# Mutating a minibinder against an ABM domain-containing protein

A methionine flanked by prolines marks the site on the target, a bacterial ABM domain-containing protein. Its loop also carries acidic residues and lies beside arginine-bearing helices.

Target sequence: MVLESALLHVKPGHEAAFETAFGQARHIIGAMRGFVSLSLSRCMERGSDYLLLVQWQTLEDHTIGFRQSAEYQRWRALLHHFYDPMPEVLHHTTVLEHV

The binder has 78 residues and meets the site with two helices.

Starting design: MPSRREMRRILRRMIRRVNRMMHRVARRRDRVRARLAQVGGGQEEAELQAEFARLAQEEEELYERLQALYAEKNRYSN

The predicted pose of the binder on its target:
Amino acid sequence: MVLESALLHVKPGHEAAFETAFGQARHIIGAMRGFVSLSLSRCMERGSDYLLLVQWQTLEDHTIGFRQSAEYQRWRALLHHFYDPMPEVLHHTTVLEHV
Amino acid sequence: MPSRREMRRILRRMIRRVNRMMHRVARRRDRVRARLAQVGGGQEEAELQAEFARLAQEEEELYERLQALYAEKNRYSN
């Protein structure tokens, strides 16, 4: 399991449109091989910032499977125009989970 | 030899430049998308679809460069 993270800087004033577009886009990534789950959280202190977390079975499911797919092109078309600047995307292995 | 602070500053400037290039490509792609919504098909549609694909590839290359720059900058943050 690999956790993808991105801090998304949505253009101010476009938050509602972004959230609507993300609602549509989530089904694209959700249908990909190796997708496990996602969350999109809005920052309370900076209302145009969002934290995207995506759980993948493997790193390659994200970086090759999704990133090089036709589905990724649709994902990008729906979402990337909302970001300024484009986010840093990082991958993590979970070392501790307490529920 | 540049200091760690100087390297971070250089890399931040490069990141800003790549980000501006990505926005320029995205605006061009938006214009192609708008034109595609207006054409009735045929050769013009095929040419616009090819241009959209070329711009998508250019954006992917810039995205990869941006992630590499972020990774390099992080080497100087520790």
């Amino acid at each position: 399991m690999v956790l993808e993270s991105a801090l998304l800087h949505v253009k101010p004033g476009h938050e509602a449109a972004f959230e609507t577009a993300f609602g549509q886009a989530r089904h694209i990534i959700g249908a990909m091989r190796g997708f496990v789950s996602l969350s999109l959280s809005r920052c309370m202190e900076r209302g145009s910032d969002y934290l995207l977390l995506v759980q993948w079975q493997t790193l390659e499911d994200h970086t090759i499977g999704f990133r090089q797919s036709a589905e990724y092109q649709r994902w990008r078309a729906l979402l990337h125009h909302f970001y300024d600047p484009m986010p840093e995307v990082l991958h993590h292995t979970t070392v501790l989970e307490h529920v | 030899m540049p200091s760690r602070r100087e390297m971070r500053r250089i890399l931040r400037r490069m990141i800003r430049r790549v980000n501006r290039m990505m926005h320029r490509v995205a605006r061009r792609r938006d214009r192609v998308r708008a034109r595609l919504a207006q054409v009735g098909g045929g050769q013009e549609e095929a040419e616009l679809q090819a241009e959209f694909a070329r711009l998508a590839q250019e954006e992917e290359e810039l995205y990869e460069r941006l992630q590499a720059l972020y990774a390099e900058k992080n080497r100087y943050s520790n």

All structures and binding outcomes here are computed, not measured. Each step mutates the working design, meaning the best binder so far, and is compared with it. Mutations carry forward only where stated.

1. Isoleucine 15 to methionine, tyrosine 63 to tryptophan and tyrosine 70 to histidine come first. Ile15, on helix 1, has no steady partner; on helix 2, Tyr63 rests against target Arg67, while Tyr70 hydrogen-bonds to the target's Met86 backbone and covers Pro87 and Glu88. The variant scores below the starting design. It cannot be placed reliably, leaving the cause open.

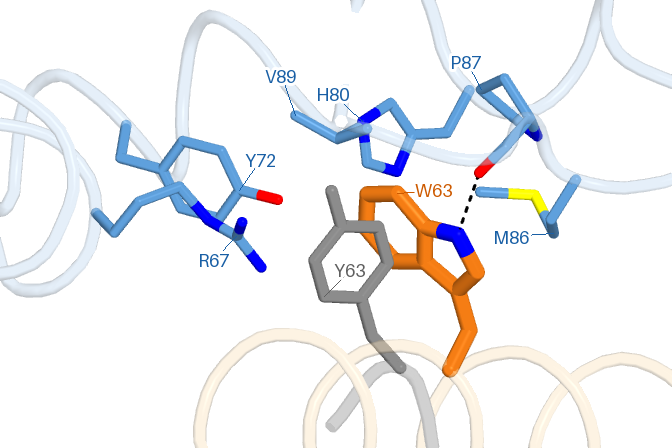
Tyrosine 63 (gray) to tryptophan (orange), with target residues including Arg67, Met86 and Val89 in blue. The close-ups each come from a single predicted structure, whose polar contacts are dashed; the text follows the consensus of the predictions, so the two can differ.

2. Alanine 56 to glutamine joins tyrosine 63 to leucine on helix 2. Ala56 makes a backbone hydrogen bond with target Arg76, and Tyr63 contacts target Arg67. This pair scores below the working design, with no dependable pose. Added bulk or the missing ring could be responsible.

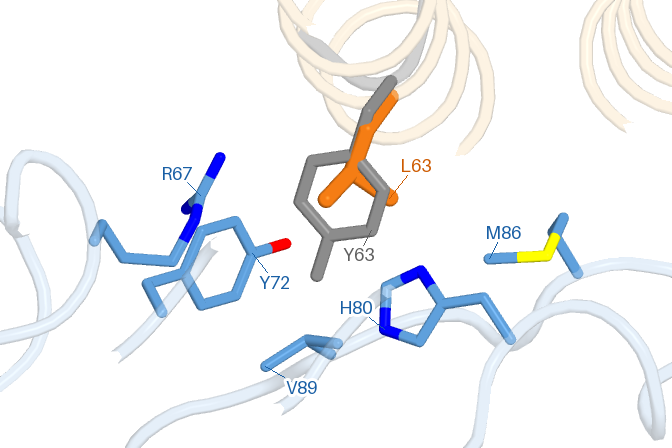
Tyrosine 63 to leucine, overlaid on the earlier pose near target Arg67 and Val89.

3. Arginine 29 to leucine removes a positive charge near target Arg76, while tyrosine 70 to histidine alters the ring over target Pro87. The result scores below the working design, its placement uncertain. Relieving repulsion should help, so suspicion falls on the shorter histidine.

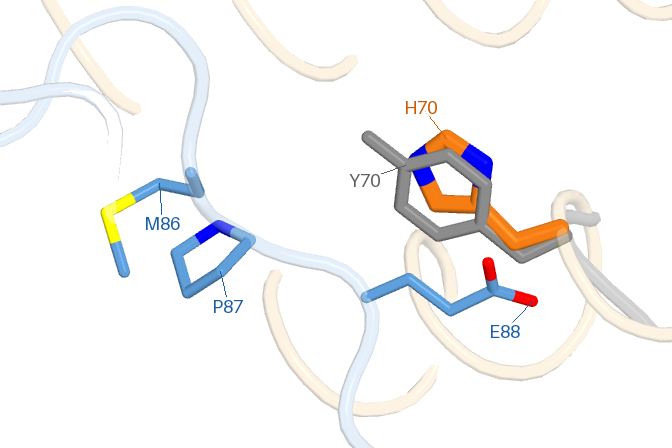
Tyrosine 70 to histidine, overlaid on the earlier pose beside target Met86, Pro87 and Glu88.

4. Arginine 31 to glutamate accompanies tyrosine 63 to phenylalanine and tyrosine 70 to arginine. Arg31 lacks a steady contact; the tyrosines meet the target's Arg67 and methionine loop. Together they score below the working design and yield no clear pose. Losing Tyr70 is a plausible cause, though not an isolated one.

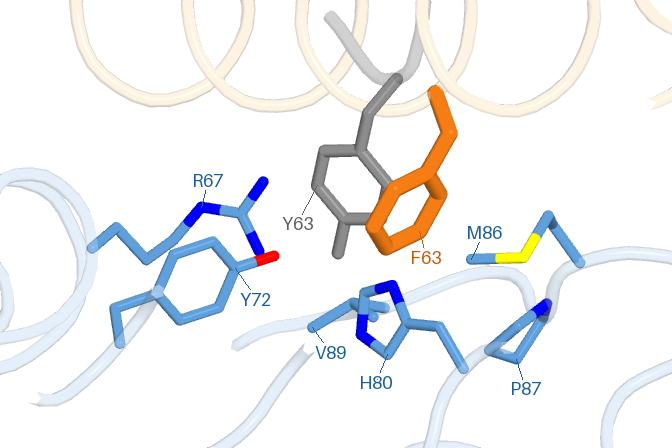
Tyrosine 63 to phenylalanine, near target Arg67, His80 and Met86.

5. Asparagine 19 to histidine is paired with glutamate 60 to aspartate. Asn19 lies against target Pro85, hydrogen-bonding to Asp84 and the Met86 backbone; Glu60 forms a salt bridge with target Arg67. The variant scores below the working design. Its pose is unresolved, but histidine may crowd the loop, or aspartate may lack reach.

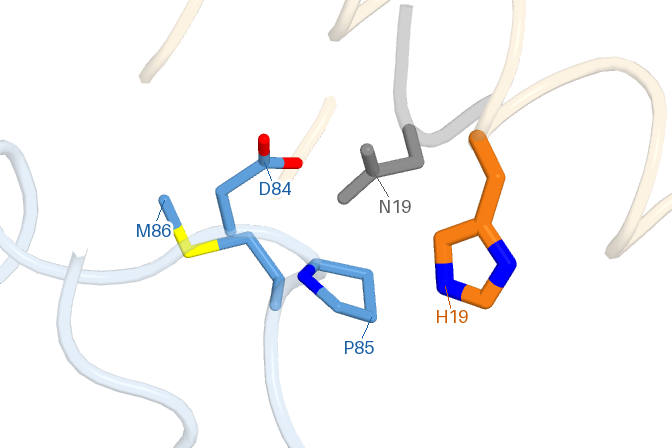
Asparagine 19 to histidine, beside target Asp84, Pro85 and Met86.

6. Asparagine 74 to threonine changes a residue near the end of helix 2 that hydrogen-bonds to target Glu88. It scores above the working design and is carried forward. Thr74 only grazes Glu88, so its contacts do not explain the gain.

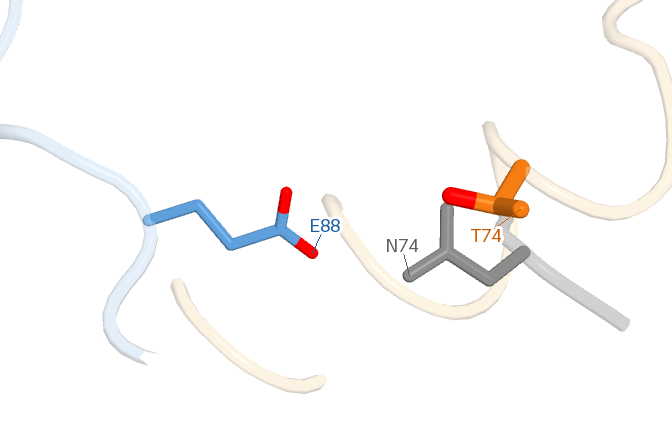
Asparagine 74 to threonine, beside target Glu88.

7. Asparagine 19 to threonine replaces a side chain that touches target Pro85 and bonds to the Met86 backbone. This mutation scores far below the working design. No reliable pose emerges; in this sequence context, the shorter threonine may struggle to reach the loop.

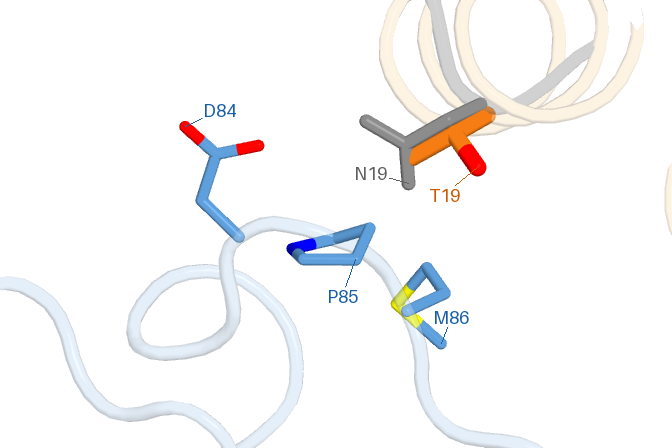
Asparagine 19 to threonine, overlaid on the earlier pose near target Pro85 and Met86.

8. Arginine 33 to lysine, glutamate 60 to valine and tyrosine 63 to leucine come together. Arg33 sits near target Arg76; Glu60 and Tyr63 both engage target Arg67, and the tyrosine also touches Val89. Scoring far below the working design, the variant has no settled placement. Removing both partners of Arg67 probably matters more than exchanging positive residues.

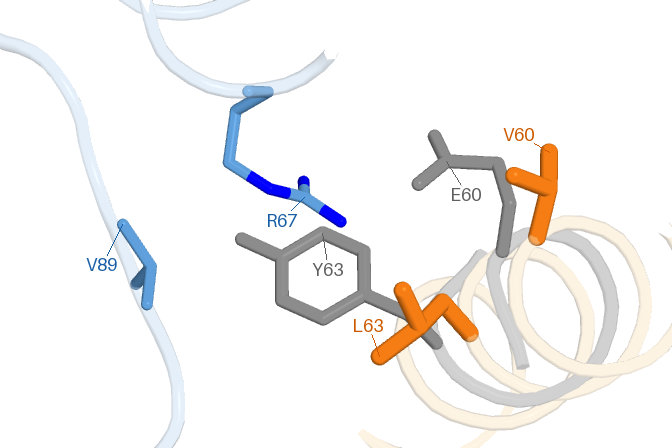
Tyrosine 63 to leucine and glutamate 60 to valine, overlaid on the earlier pose near target Arg67 and Val89.

9. Alanine 26 to aspartate accompanies glutamine 67 to arginine. Ala26 brushes target Arg76, while the binder's Gln67 hydrogen-bonds to the target backbone at Pro87 and Val89. The pair scores far below the working design, without a trustworthy pose. Glutamine's amide both donates and accepts hydrogen bonds, a role arginine probably cannot fill.

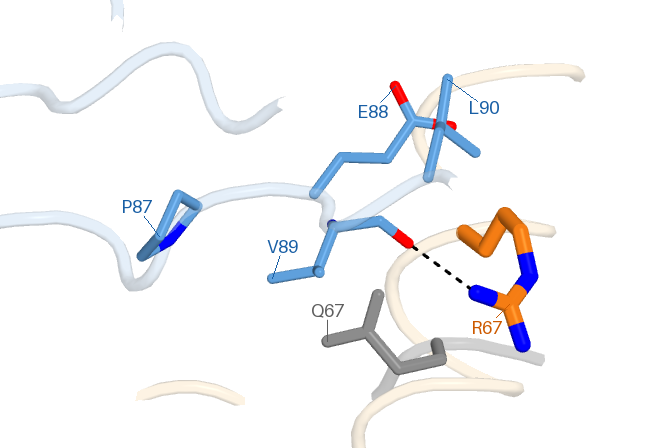
Glutamine 67 to arginine, beside target Pro87, Glu88 and Val89.

10. Alanine 26 to aspartate now comes with arginine 29 to methionine. Ala26 scarcely reaches target Arg76; Arg29 hydrogen-bonds to target Gln73 but presses its charge against Arg76. This variant scores far above the working design, and both mutations are kept. Asp26 makes a salt bridge and a backbone hydrogen bond with Arg76, and Met29 lies alongside. Replacing repulsion with attraction likely outweighs the salt bridge lost by binder Glu59.

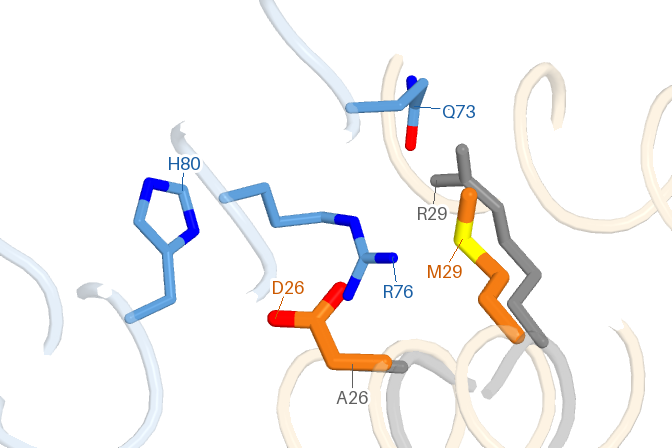
Arginine 29 to methionine and alanine 26 to aspartate, with target Gln73, Arg76 and His80.

11. Asparagine 19 to threonine, methionine 29 to leucine and threonine 74 to asparagine alter contacts with the target's Pro85 and Met86, Arg76 and, faintly, Glu88, respectively. The combination scores above the working design and replaces it. Thr19 keeps the backbone bond and nestles against Pro85 and Met86, Leu29 stays against Arg76, and Asn74 has no steady partner. Binder Ile15 now reaches Pro85. Given step 7, threonine's fit apparently depends on the surrounding sequence.

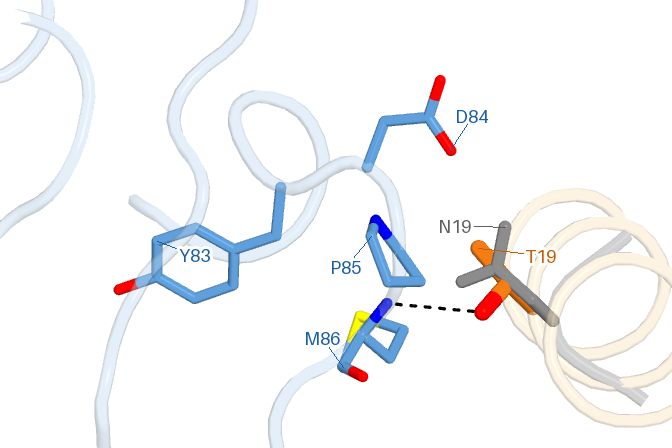
Asparagine 19 to threonine, beside target Asp84, Pro85 and Met86.

12. Isoleucine 15 to valine, leucine 66 to proline and tyrosine 70 to lysine change residues resting on target Pro85, Met86 and Pro87, respectively. The result scores far below the working design and cannot be positioned with confidence. Proline may distort helix 2, while the other mutations could weaken packing.

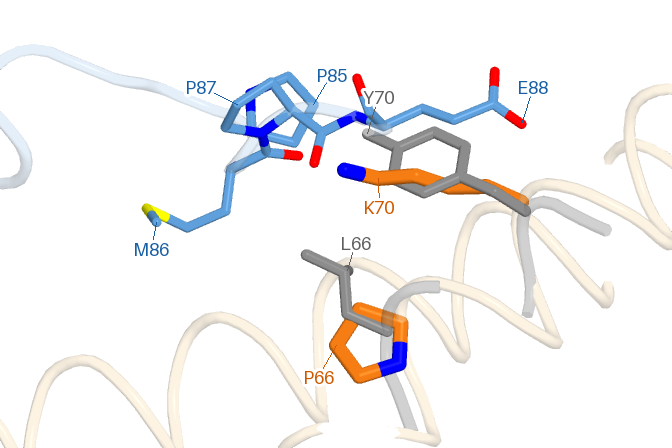
Tyrosine 70 to lysine and leucine 66 to proline, overlaid on the earlier pose near target Met86 and Pro87.

13. Tyrosine 63 to tryptophan joins asparagine 74 to arginine. Tyr63 touches target Arg67 and Val89; Asn74 has no lasting contact. The variant scores about level with the working design, which stays. Trp63 additionally reaches target Met86, and binder Arg74 forms a salt bridge with target Glu88. Extra contacts need not improve predicted binding.

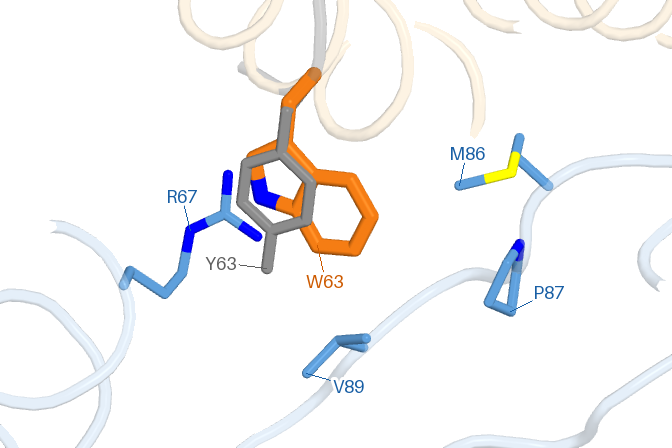
Tyrosine 63 to tryptophan, among target Arg67, Met86 and Val89.

14. Phenylalanine 52 to alanine and tyrosine 70 to alanine remove rings from the target's Gln73 and methionine loop, respectively. Together they score far below the working design. Ala52 loses contact, and Ala70 touches only target Glu88. The lost Met86 backbone bond and Pro87 packing offer a likely explanation.

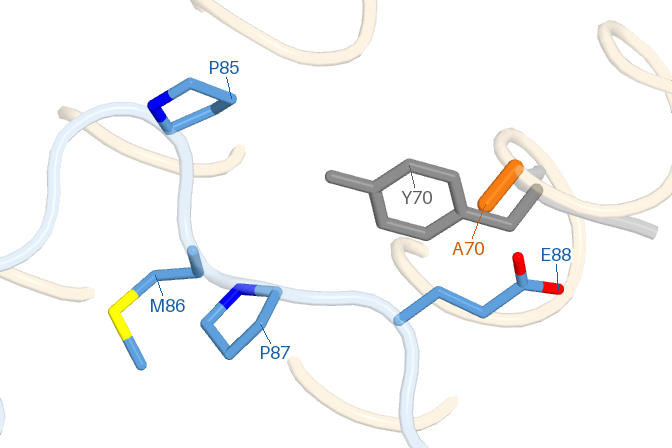
Tyrosine 70 to alanine, beside target Met86, Pro87 and Glu88.

15. Histidine 23 to methionine accompanies leucine 29 to glutamate. His23 bonds to the target's Tyr83 backbone and touches Met86; Leu29 leans on target Arg76. This pair scores below the working design. Met23 only skims the loop, and binder Glu29 and Glu59 gain salt bridges to Arg76 as binder Asp30 loses its own. That rearrangement may not repay the missing histidine bond.

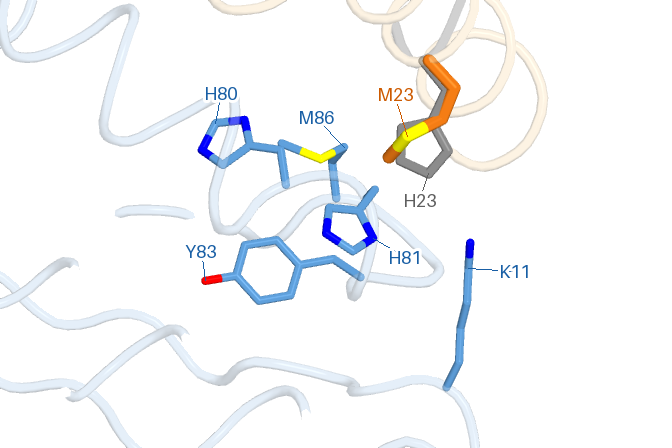
Histidine 23 to methionine, near target His80, Tyr83 and Met86.

16. Leucine 29 to phenylalanine, alanine 56 to arginine and glutamate 59 to lysine all face the target's helices. Leu29 contacts Arg76 there, Ala56 grazes Gln73, and Glu59 brushes residues including Arg67 and Arg76. The variant scores far below the working design, with no credible pose. Added positive charge plausibly repels those arginines, though crowding could contribute.

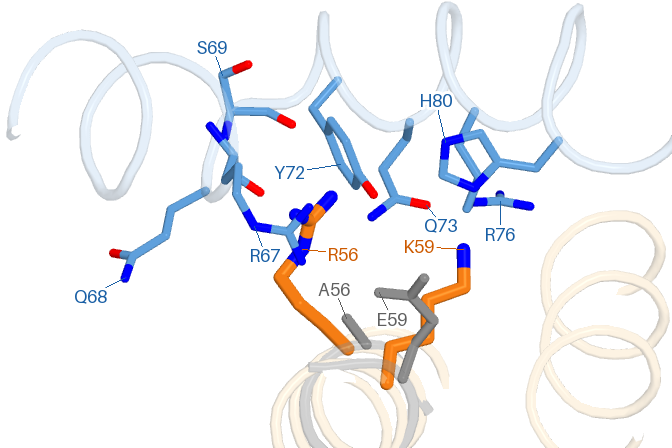
Glutamate 59 to lysine and alanine 56 to arginine, overlaid on the earlier pose near target Arg67, Gln73 and Arg76.

17. Aspartate 26 to histidine comes with tyrosine 63 to phenylalanine and alanine 71 to leucine. Asp26 pairs with target Arg76, Tyr63 meets target Arg67 and Val89, and Ala71 skims target Glu88. These mutations score far below the working design. The binder shifts: His26 moves to target His80 and His81, Phe63 trades Val89 for His80 and Met86, Leu71 has no steady contact, and Thr19 loses its backbone bond. Losing the Asp26 salt bridge may drive the movement.

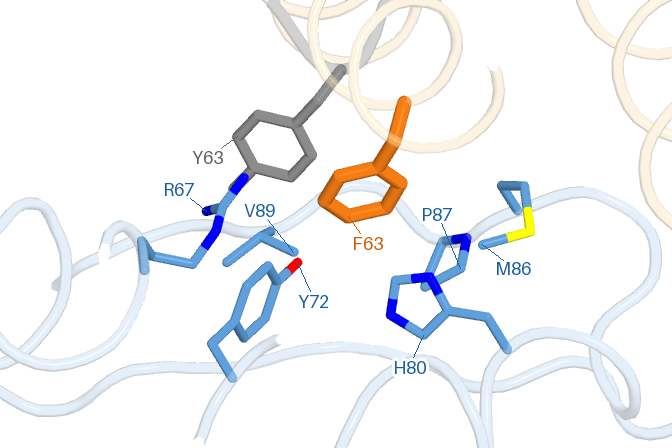
Tyrosine 63 to phenylalanine, with target Arg67, His80 and Met86.

18. Phenylalanine 52 to serine and leucine 66 to valine shrink side chains touching target Gln73 and Met86, respectively. The variant scores roughly even with the working design, which is retained. Ser52 loses contact and Val66 only brushes the loop. Both positions seem tolerant, pointing to Tyr70 as the costlier loss in step 14.

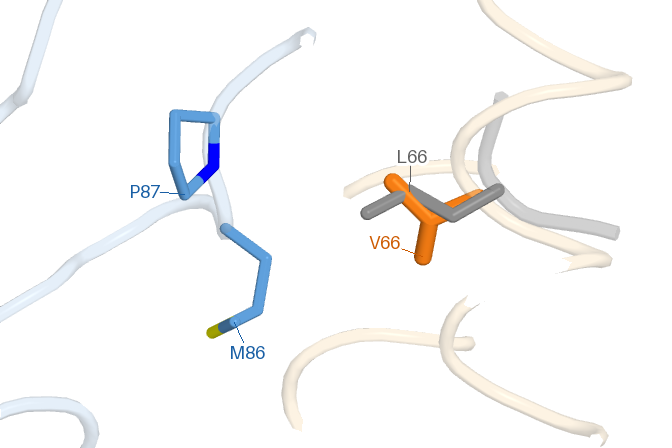
Leucine 66 to valine, beside target Met86 and Pro87.

The best design overall comes from step 11 and scores far above the start, with a confidently predicted interface. Its net mutations are asparagine 19 to threonine, alanine 26 to aspartate and arginine 29 to leucine.

Final design: MPSRREMRRILRRMIRRVTRMMHRVDRRLDRVRARLAQVGGGQEEAELQAEFARLAQEEEELYERLQALYAEKNRYSN

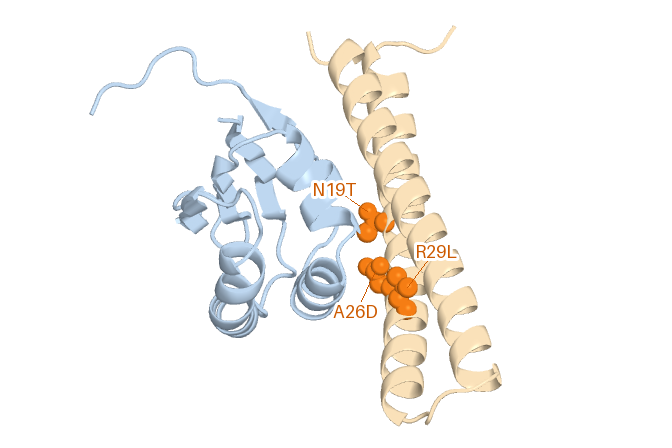
The final complex, with the target pale blue, the binder pale orange and side chains that differ from the start as orange spheres.

Around the target's Arg76, the predictions favor a binder with aspartate at 26 together with a nonpolar side chain at 29, supported by Asp30. Target Arg67 appears to suit glutamate at 60 and an aromatic ring at 63, where tyrosine or tryptophan can serve.

Along the target's methionine loop, the predictions favor side chains that hydrogen-bond to the backbone while packing closely: the binder's His23, Gln67 and Tyr70, plus asparagine or, in a suitable context, threonine at 19. Binder positions 52 and 66 accept smaller residues. Although most evidence comes from combined mutations, it argues against adding positive charge near the target's arginines, placing proline within helix 2, or removing the loop's hydrogen-bond partners.